Researcher: At the heart of this site is a phenylalanine on one of the target's strands. The target is the Ig-like appendage domain of a clathrin adaptor from Hexapoda, and the binder is a 68-residue minibinder.

The target sequence is MQMITRDQESTAYVPPKVNWLPAEKGKGFDIWGTFSRKNGQISMDMTFTNKAMQPMGGFAIQLNKNSFGLTPAAPLQVPAPLGPGASVEVSIILSTTGAVQRMDPLNNLQVAIKNNIDVFHFACIVPMNVYFMEDGQLDMRVFLST

The starting design is ESAELRRLKRERRRLLRFLRSKGYRPIVNFNVETPEELDILISILKQMKAIYLREERRRKRRGGGSNQ

Predicted starting complex, target first:
Amino acid sequence: MQMITRDQESTAYVPPKVNWLPAEKGKGFDIWGTFSRKNGQISMDMTFTNKAMQPMGGFAIQLNKNSFGLTPAAPLQVPAPLGPGASVEVSIILSTTGAVQRMDPLNNLQVAIKNNIDVFHFACIVPMNVYFMEDGQLDMRVFLST
Amino acid sequence: ESAELRRLKRERRRLLRFLRSKGYRPIVNFNVETPEELDILISILKQMKAIYLREERRRKRRGGGSNQ
């Protein structure tokens, strides 16, 4: 039964993934990502692709202090090494209990993700709609551009 | 607790009540205890309210027009 899923989709729009870390900046590590809400929780949804010639592993994530106090609820888990040319879907639940620091724009998030090769830094914009129940009078897509 | 902190908490409550009246209920815990953290949260809520009001005015102009 997808009735609950359809209701959540009508109030929980998920933007298309954005290339947060291009492979040429990631030494072959390519990251596409977006944010969603799953079971009332904020989720950071990523596709990791290994465009290098060597396996990748040892993945970890860190978020800088940010305006919303976003912090991973659990360690990043990628169960097997990511082989050359392979992709994996990775999702992380975020809480708002982390340290708070004003960002500009307010919804800017600085991310560090490491693997066995290096630590990679990038910034992304968290759409405001993930913090609220989305049964309001206006389509939540209006909050994506801010 | 200080008078400043109480004032900020009242402002947060007012902004949350506004958003809730429009169907936007918080689904996350905003654990902010200092005036600095609370000011950041208030800035976030003000931004959401401003977006909502801007879009509401745009819709009323297109849909309602002048009936005069």
């Amino acid at each position: 039964m997808q009735m609950i899923t359809r209701d959540q989709e009508s109030t929980a729009y998920v933007p298309p993934k954005v290339n947060w870390l291009p492979a040429e900046k990631g030494k072959g590590f390519d990251i596409w990502g977006t944010f969603s809400r799953k079971n009332g929780q904020i989720s950071m949804d990523m596709t990791f692709t290994n465009k290098a010639m060597q396996p990748m592993g040892g993945f970890a994530i860190q978020l800088n202090k940010n305006s919303f106090g976003l912090t991973p609820a659990a360690p990043l888990q990628v169960p097997a090494p990511l082989g050359p040319g392979a992709s994996v879907e990775v999702s992380i639940i975020l809480s708002t209990t982390g340290a708070v620091q004003r960002m500009d724009p307010l919804n800017n998030l600085q991310v560090a993700i490491k693997n066995n090769i290096d630590v990679f830094h990038f910034a992304c914009i968290v759409p405001m709609n993930v913090y609220f129940m989305e049964d309001g009078q206006l389509d939540m897509r209006v909050f994506l551009s801010t | 607790e200080s008078a400043e902190l109480r004032r900020l908490k009242r402002e947060r409550r007012r902004l949350l009540r506004f958003l809730r009246s429009k169907g936007y209920r918080p689904i996350v815990n905003f654990n902010v205890e200092t005036p600095e953290e609370l000011d950041i949260l208030i800035s976030i809520l003000k931004q959401m309210k401003a977006i909502y009001l801007r879009e509401e005015r745009r819709r009323k102009r297109r849909g309602g027009g002048s009936n005069q």

How does the binder meet it?

Modeller: Every structure and outcome here is computed, so effects on binding are informed guesses rather than measurements. A short binder strand pairs with the target's backbone around that residue, Phe132. The binder's second helix lies alongside, reaching the target's Phe68, Met128 and the loop bearing Arg102. This design is our first baseline.

Researcher: What does I27G do?

Modeller: The design is expected to bind about as well as the baseline, which stays. The binder's Ile27 rests against the target's Arg37, Tyr131, Phe132 and Met133. Glycine gives up that packing but keeps the backbone hydrogen bond to Tyr131, suggesting that isoleucine's side chain adds little here.

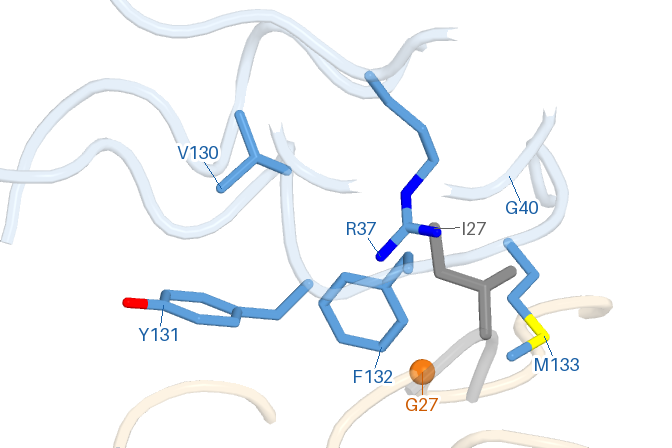
I27G near the target's Arg37, Tyr131, Phe132 and Met133, with the old side chain gray, the new one orange and target residues blue. Here and below, any dashes link polar atoms that lie close in one sampled model; a bond that most other predictions lack is treated as absent in the text.

Researcher: And Y24W, on the binder's strand?

Modeller: No real change in binding is predicted, so it is not kept. Tyr24 contacts the target's Phe132, Gly136, Met140 and Phe143 and hydrogen-bonds to the backbone of Leu138. Tryptophan loses that bond and leans on Leu138 and Phe143, perhaps a fair exchange on this nonpolar patch.

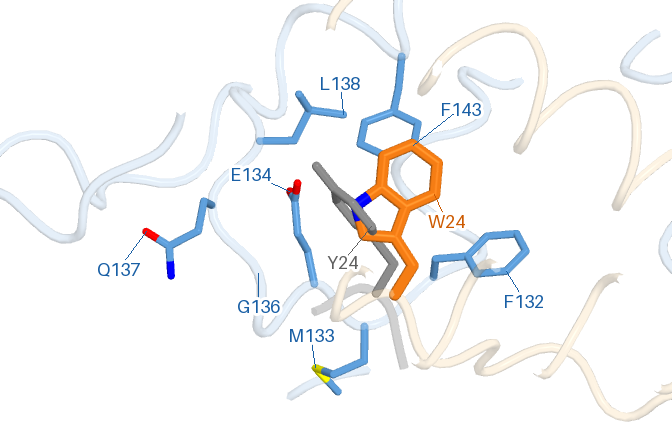
Y24W with the target's Phe132, Leu138 and Phe143.

Researcher: What about D39P, in the second helix?

Modeller: That is expected to be a weaker binder, and is dropped. The binder's Asp39 forms a salt bridge with the target's Arg102. Proline has no charge and can disturb a helix, either of which could matter, but the variant's placement is too uncertain to read its contacts.

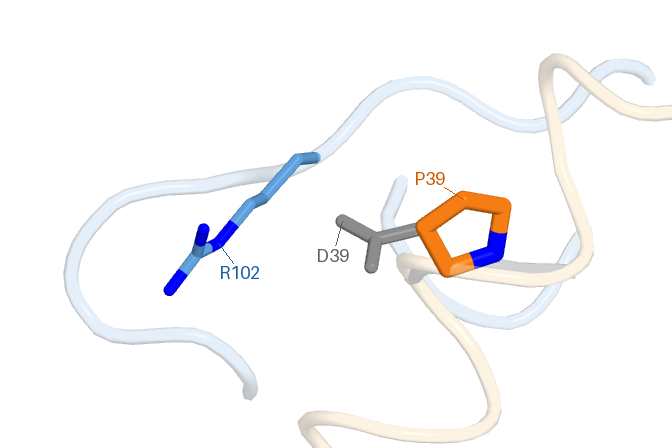
D39P beside the target's Arg102.

Researcher: How does Y24F fare?

Modeller: Predicted binding is about level, and tyrosine stays. Phenylalanine lacks the hydroxyl and loses the hydrogen bond to the target's Leu138, but nestles against Leu138, Met140 and Phe143. Since tryptophan is also tolerated, an aromatic ring seems sufficient without that bond.

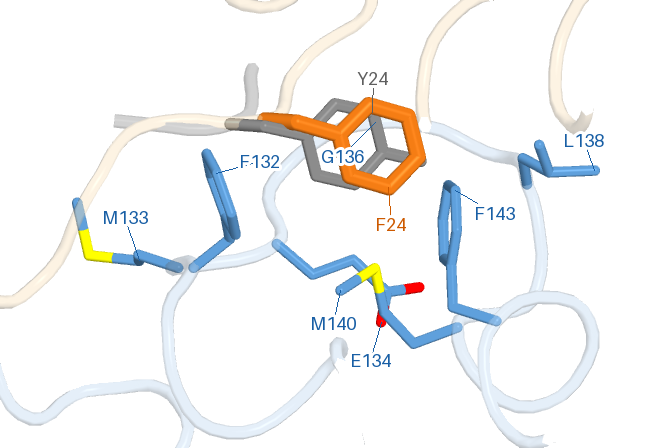
Y24F among the target's Phe132, Leu138, Met140 and Phe143.

Researcher: What happens with G23V, just before the strand?

Modeller: A much weaker binder is expected, so glycine remains. The binder's Gly23 only grazes the target's Met133, Asp135 and Gly136. With valine, no reliable binding arrangement emerges. The loop may need glycine's backbone freedom, or lack room for a side chain.

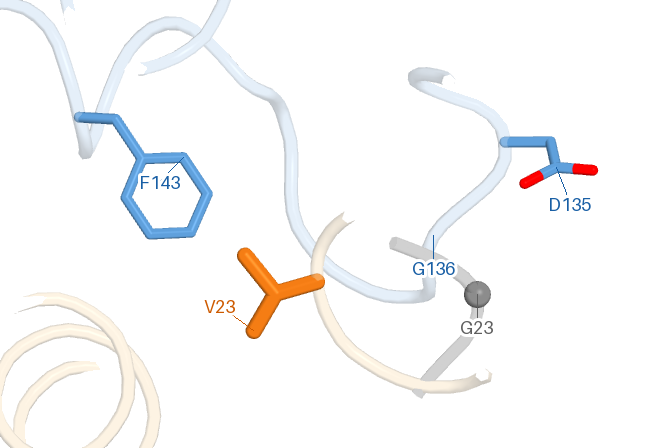
G23V laid onto the earlier design's pose, near the target's Asp135, Gly136 and Phe143.

Researcher: And V32Q, in the loop after the strand?

Modeller: This design is expected to be a stronger binder and becomes the baseline. Neither valine nor glutamine makes lasting contact with the target. However, the binder's Asn31 gains a hydrogen bond to the backbone of the target's Gly98 and touches Val100, while the binder's Leu19 leaves the target's Phe132. The benefit is presumably indirect, through the loop's shape.

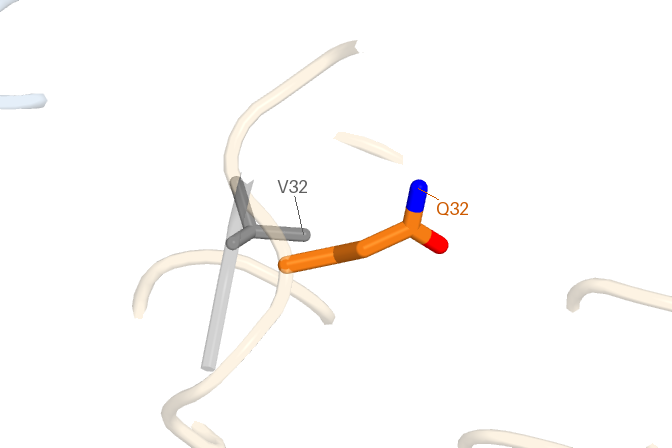
V32Q, with no target residue close enough to draw.

Researcher: With Gln32 in place, what does R25W do?

Modeller: Expected binding hardly moves, and arginine stays. Both residues lie against the target's Met133 and hydrogen-bond to it backbone to backbone. That pairing needs no particular side chain, which may explain the tolerance.

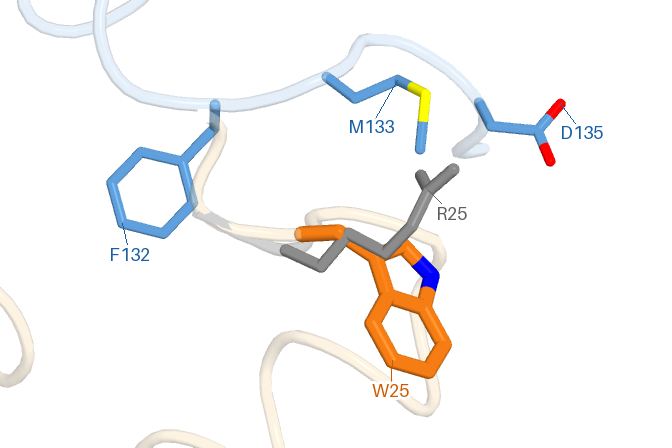
R25W alongside the target's Phe132, Met133 and Asp135.

Researcher: What about I27L?

Modeller: It is expected to be a much stronger binder, and is carried forward. Leucine keeps the backbone bond to the target's Tyr131 and the packing with Tyr131 and Met133, but trades Arg37, Gly40 and Phe132 for Ile42. The binder's Phe30 shifts from Tyr131 to the target's Val100 and gains a backbone bond with Thr96, while the binder's Asn31 releases Gly98. The binder's Asp39 adds a backbone hydrogen bond to the target's Arg102. Since glycine matches isoleucine, shape probably matters more than bulk: leucine branches farther from the backbone and may fit this nonpolar spot better.

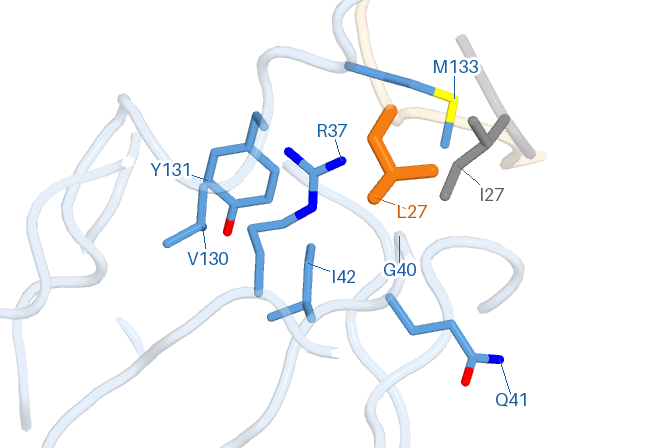
I27L with the target's Ile42, Tyr131 and Met133, the old binder laid onto the new pose.

Researcher: How do G23L and E37D do together?

Modeller: The pair is expected to make a far weaker binder and is discarded. The binder's Gly23 now has a backbone hydrogen bond with the target's Asp135, which leucine replaces with mere packing. Shortening the binder's Glu37 to aspartate nearly removes its contact with the target's Val100, and the binder's Phe30 loses Thr96 and Val100. Either substitution could be responsible, though the G23V result casts suspicion on losing glycine.

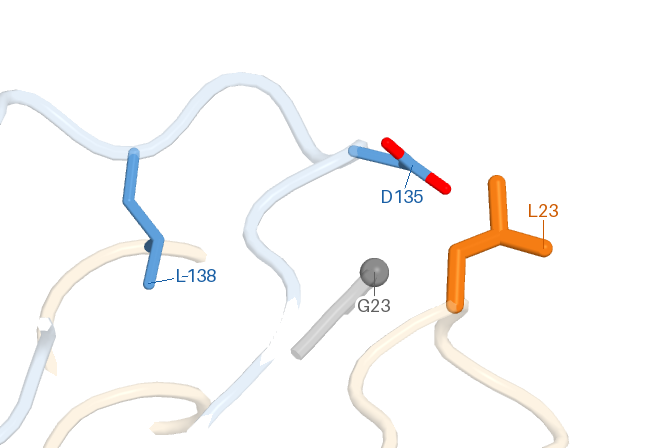
G23L near the target's Asp135 and Leu138.

Researcher: And I42L, in the binder's second helix?

Modeller: It is predicted to bind much like the baseline and is not adopted. Neither side chain steadily touches the target, and the two are chemically similar.

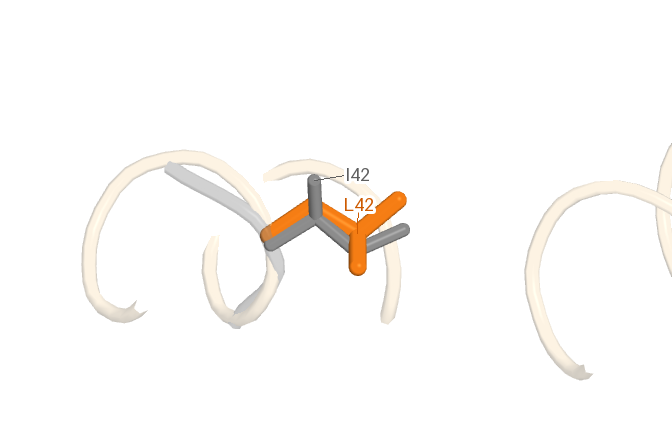
I42L, with no target residue within drawing range.

Researcher: What does the charge reversal R59E do?

Modeller: Binding is expected to stay about the same, so Arg59 remains. In the starting design it reaches the target's Gln137 and Leu138, but in this baseline it has no stable partner there, and glutamate finds none either.

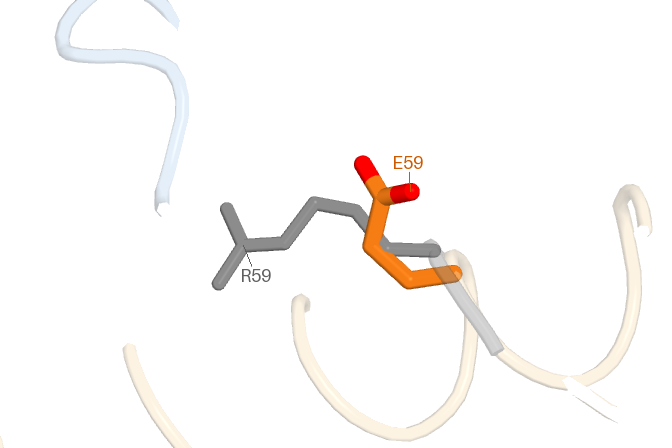
R59E, the old binder laid onto the new pose, with no target residue nearby.

Researcher: What about R20Y, in the first helix?

Modeller: The prediction is essentially unchanged, as is the baseline. Neither residue holds a contact with the target. The binder's Arg25 loses a salt bridge to the target's Asp135, apparently at little cost, consistent with R25W.

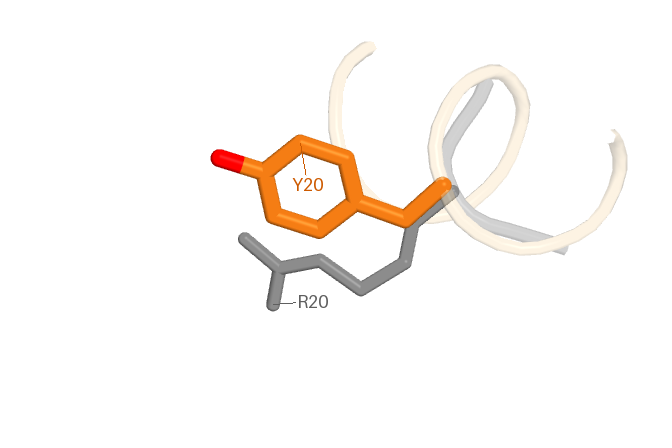
R20Y, the old binder laid onto the new pose, with no target residue close enough to show.

Researcher: How does D39E with I44V turn out?

Modeller: That design is expected to be a much weaker binder, so neither is kept. Glutamate retains the charge, yet loses Asp39's salt bridge and backbone bond to the target's Arg102. Valine, smaller than the binder's Ile44, keeps the target's Phe68 but exchanges Leu106 for Met128, from which the binder's Gln47 and Ile51 withdraw. Side-chain length may matter at both positions, but their effects cannot be separated.

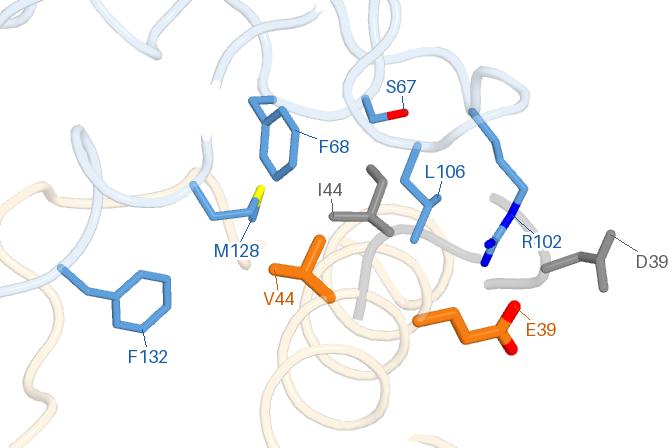
D39E and I44V with the target's Phe68, Arg102, Leu106 and Met128.

Researcher: And F30Q, in the loop?

Modeller: It is expected to be a comparable binder, and the baseline holds. Phe30 touches the target's Phe68, Thr97 and Val100 and bonds to Thr96 through its backbone. Glutamine keeps none of this, but the binder's Val28 moves onto the target's Phe68 and the binder's Ile44 trades Leu106 for Ser67, which may compensate.

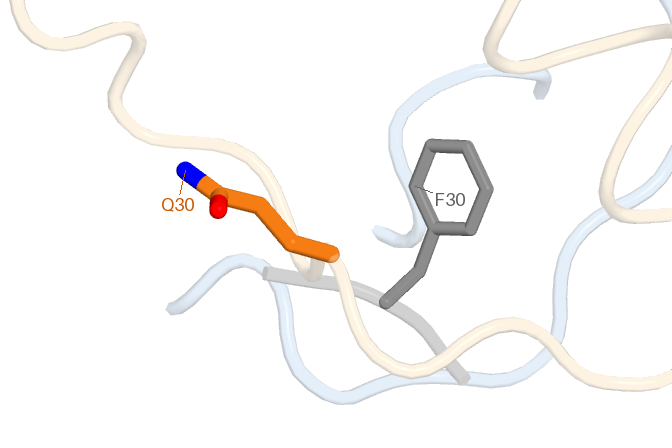
F30Q, the old binder laid onto the new pose, with no target residue in drawing range.

Researcher: What does E55L bring?

Modeller: Little difference in binding is predicted, and glutamate stays. The binder's Glu55 has no steady contact in this baseline, whereas leucine reaches the target's Leu138. This nonpolar contact may be too peripheral to count.

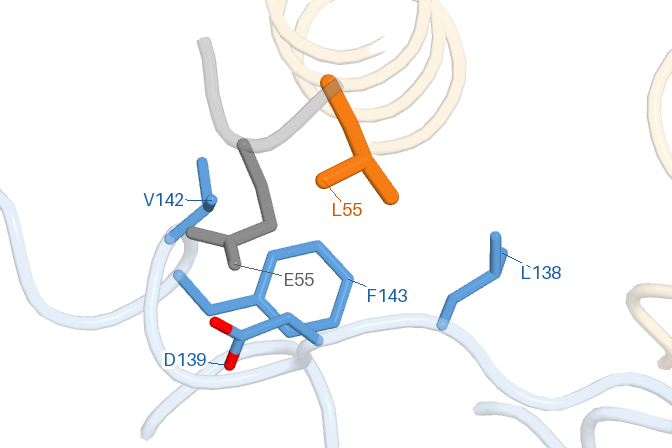
E55L near the target's Leu138, Val142 and Phe143.

Researcher: What about F30E together with Q47E?

Modeller: Together they are expected to give a stronger binder, which becomes the baseline. Like glutamine, Glu30 gives up phenylalanine's target contacts, and the binder's Val28 and Ile44 pick up the target's Phe68 and Ser67. Glu47 lies against the target's Met128 just as Gln47 does, while the binder's Ile51 gains Phe132. Neither new charge forms a salt bridge with the target, so the contacts leave the gain largely unexplained, and neither substitution can take sole credit.

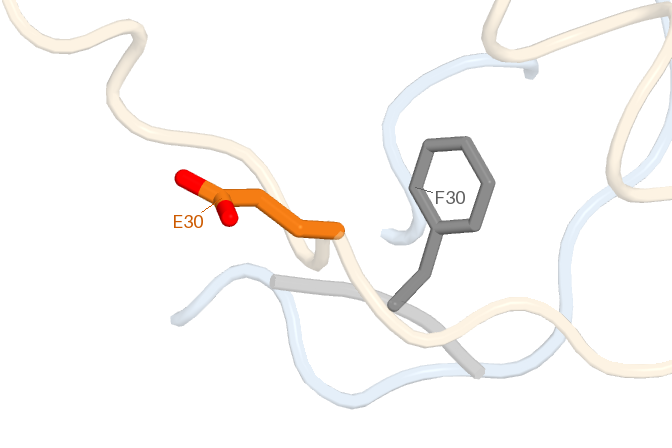
F30E, the old binder laid onto the new pose, with no target residue near enough to draw.

Researcher: And E47Q with M48Q?

Modeller: A far weaker binder is expected, and both are dropped. Restoring the binder's Gln47 preserves contact with the target's Met128. The binder's Met48 sits against the target's Tyr131 and Phe132, but glutamine keeps only Phe132. The binder's Ile51 leaves that ring as Pro26, Ile44 and Leu45 move onto it. A polar amide probably suits this aromatic surface poorly, though losing Glu47 may contribute.

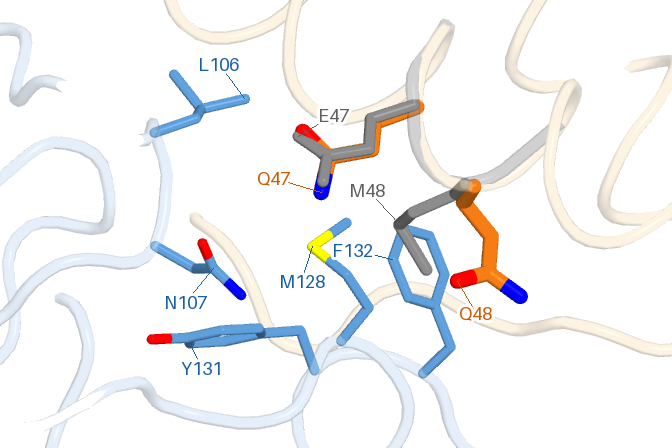
E47Q and M48Q with the target's Met128, Tyr131 and Phe132.

Researcher: What does I44L do alone?

Modeller: It is expected to be a much weaker binder, so isoleucine stays. Both residues touch the target's Ser67, Phe68 and Leu106. Elsewhere, the binder's Tyr24 loses the target's Glu134, while the binder's Leu27 and Met48 gain Arg37 and Met128. These shifts hardly explain so large a drop. Given the design containing valine, this spot may need isoleucine's particular shape.

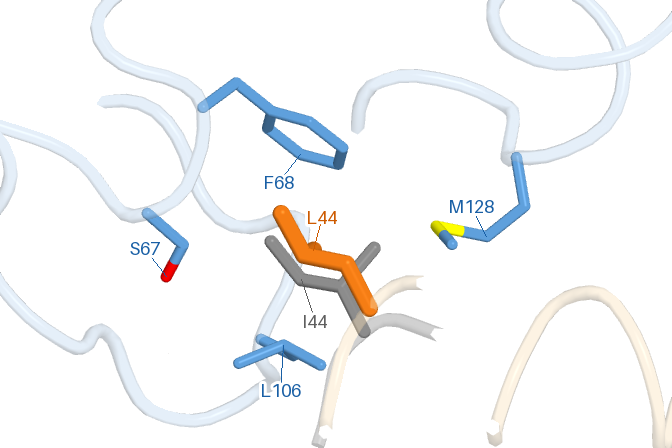
I44L among the target's Ser67, Phe68, Leu106 and Met128.

Researcher: Which design is best overall?

Modeller: The one carrying V32Q, I27L, F30E and Q47E. It is expected to be a much stronger binder than the starting design, and its interface is predicted with confidence.

Its sequence is ESAELRRLKRERRRLLRFLRSKGYRPLVNENQETPEELDILISILKEMKAIYLREERRRKRRGGGSNQ

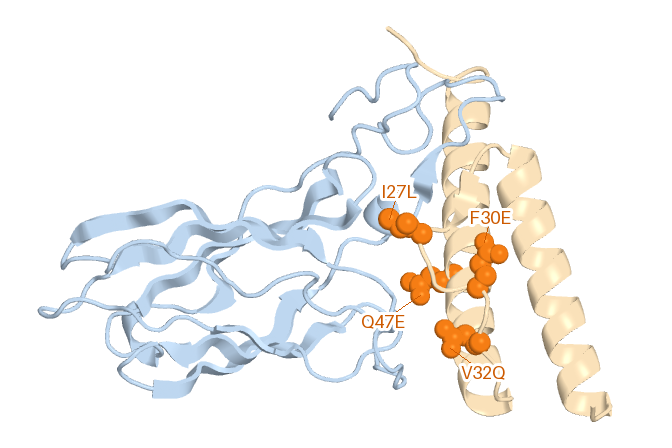
The whole final complex, with the target pale blue, the binder pale orange and side chains that differ from the start as orange spheres.

Researcher: So what does this target want from a binder?

Modeller: The predictions favor backbone pairing from binder positions 23, 25 and 27 to the target's Asp135, Met133 and Tyr131. They prefer glycine at 23 and leucine at 27, reaching the target's Ile42, and accept any of the aromatics tried at 24.

Along the helix, they favor Asp39 and Ser43 holding the target's Arg102, Ile44 against the target's Phe68 and Leu106, and nonpolar Met48 and Ile51 over the target's Phe132. Gln32 appears to help indirectly, and glutamates at 30 and 47 are supported as a pair. The binder's side chains at 20, 25, 42, 55 and 59 seem more forgiving.

They argue against bulk at 23, proline at 39 and leucine at 44. Glutamate at 39, valine at 44, aspartate at 37 and glutamine at 48 also look risky, though each appears only alongside another substitution.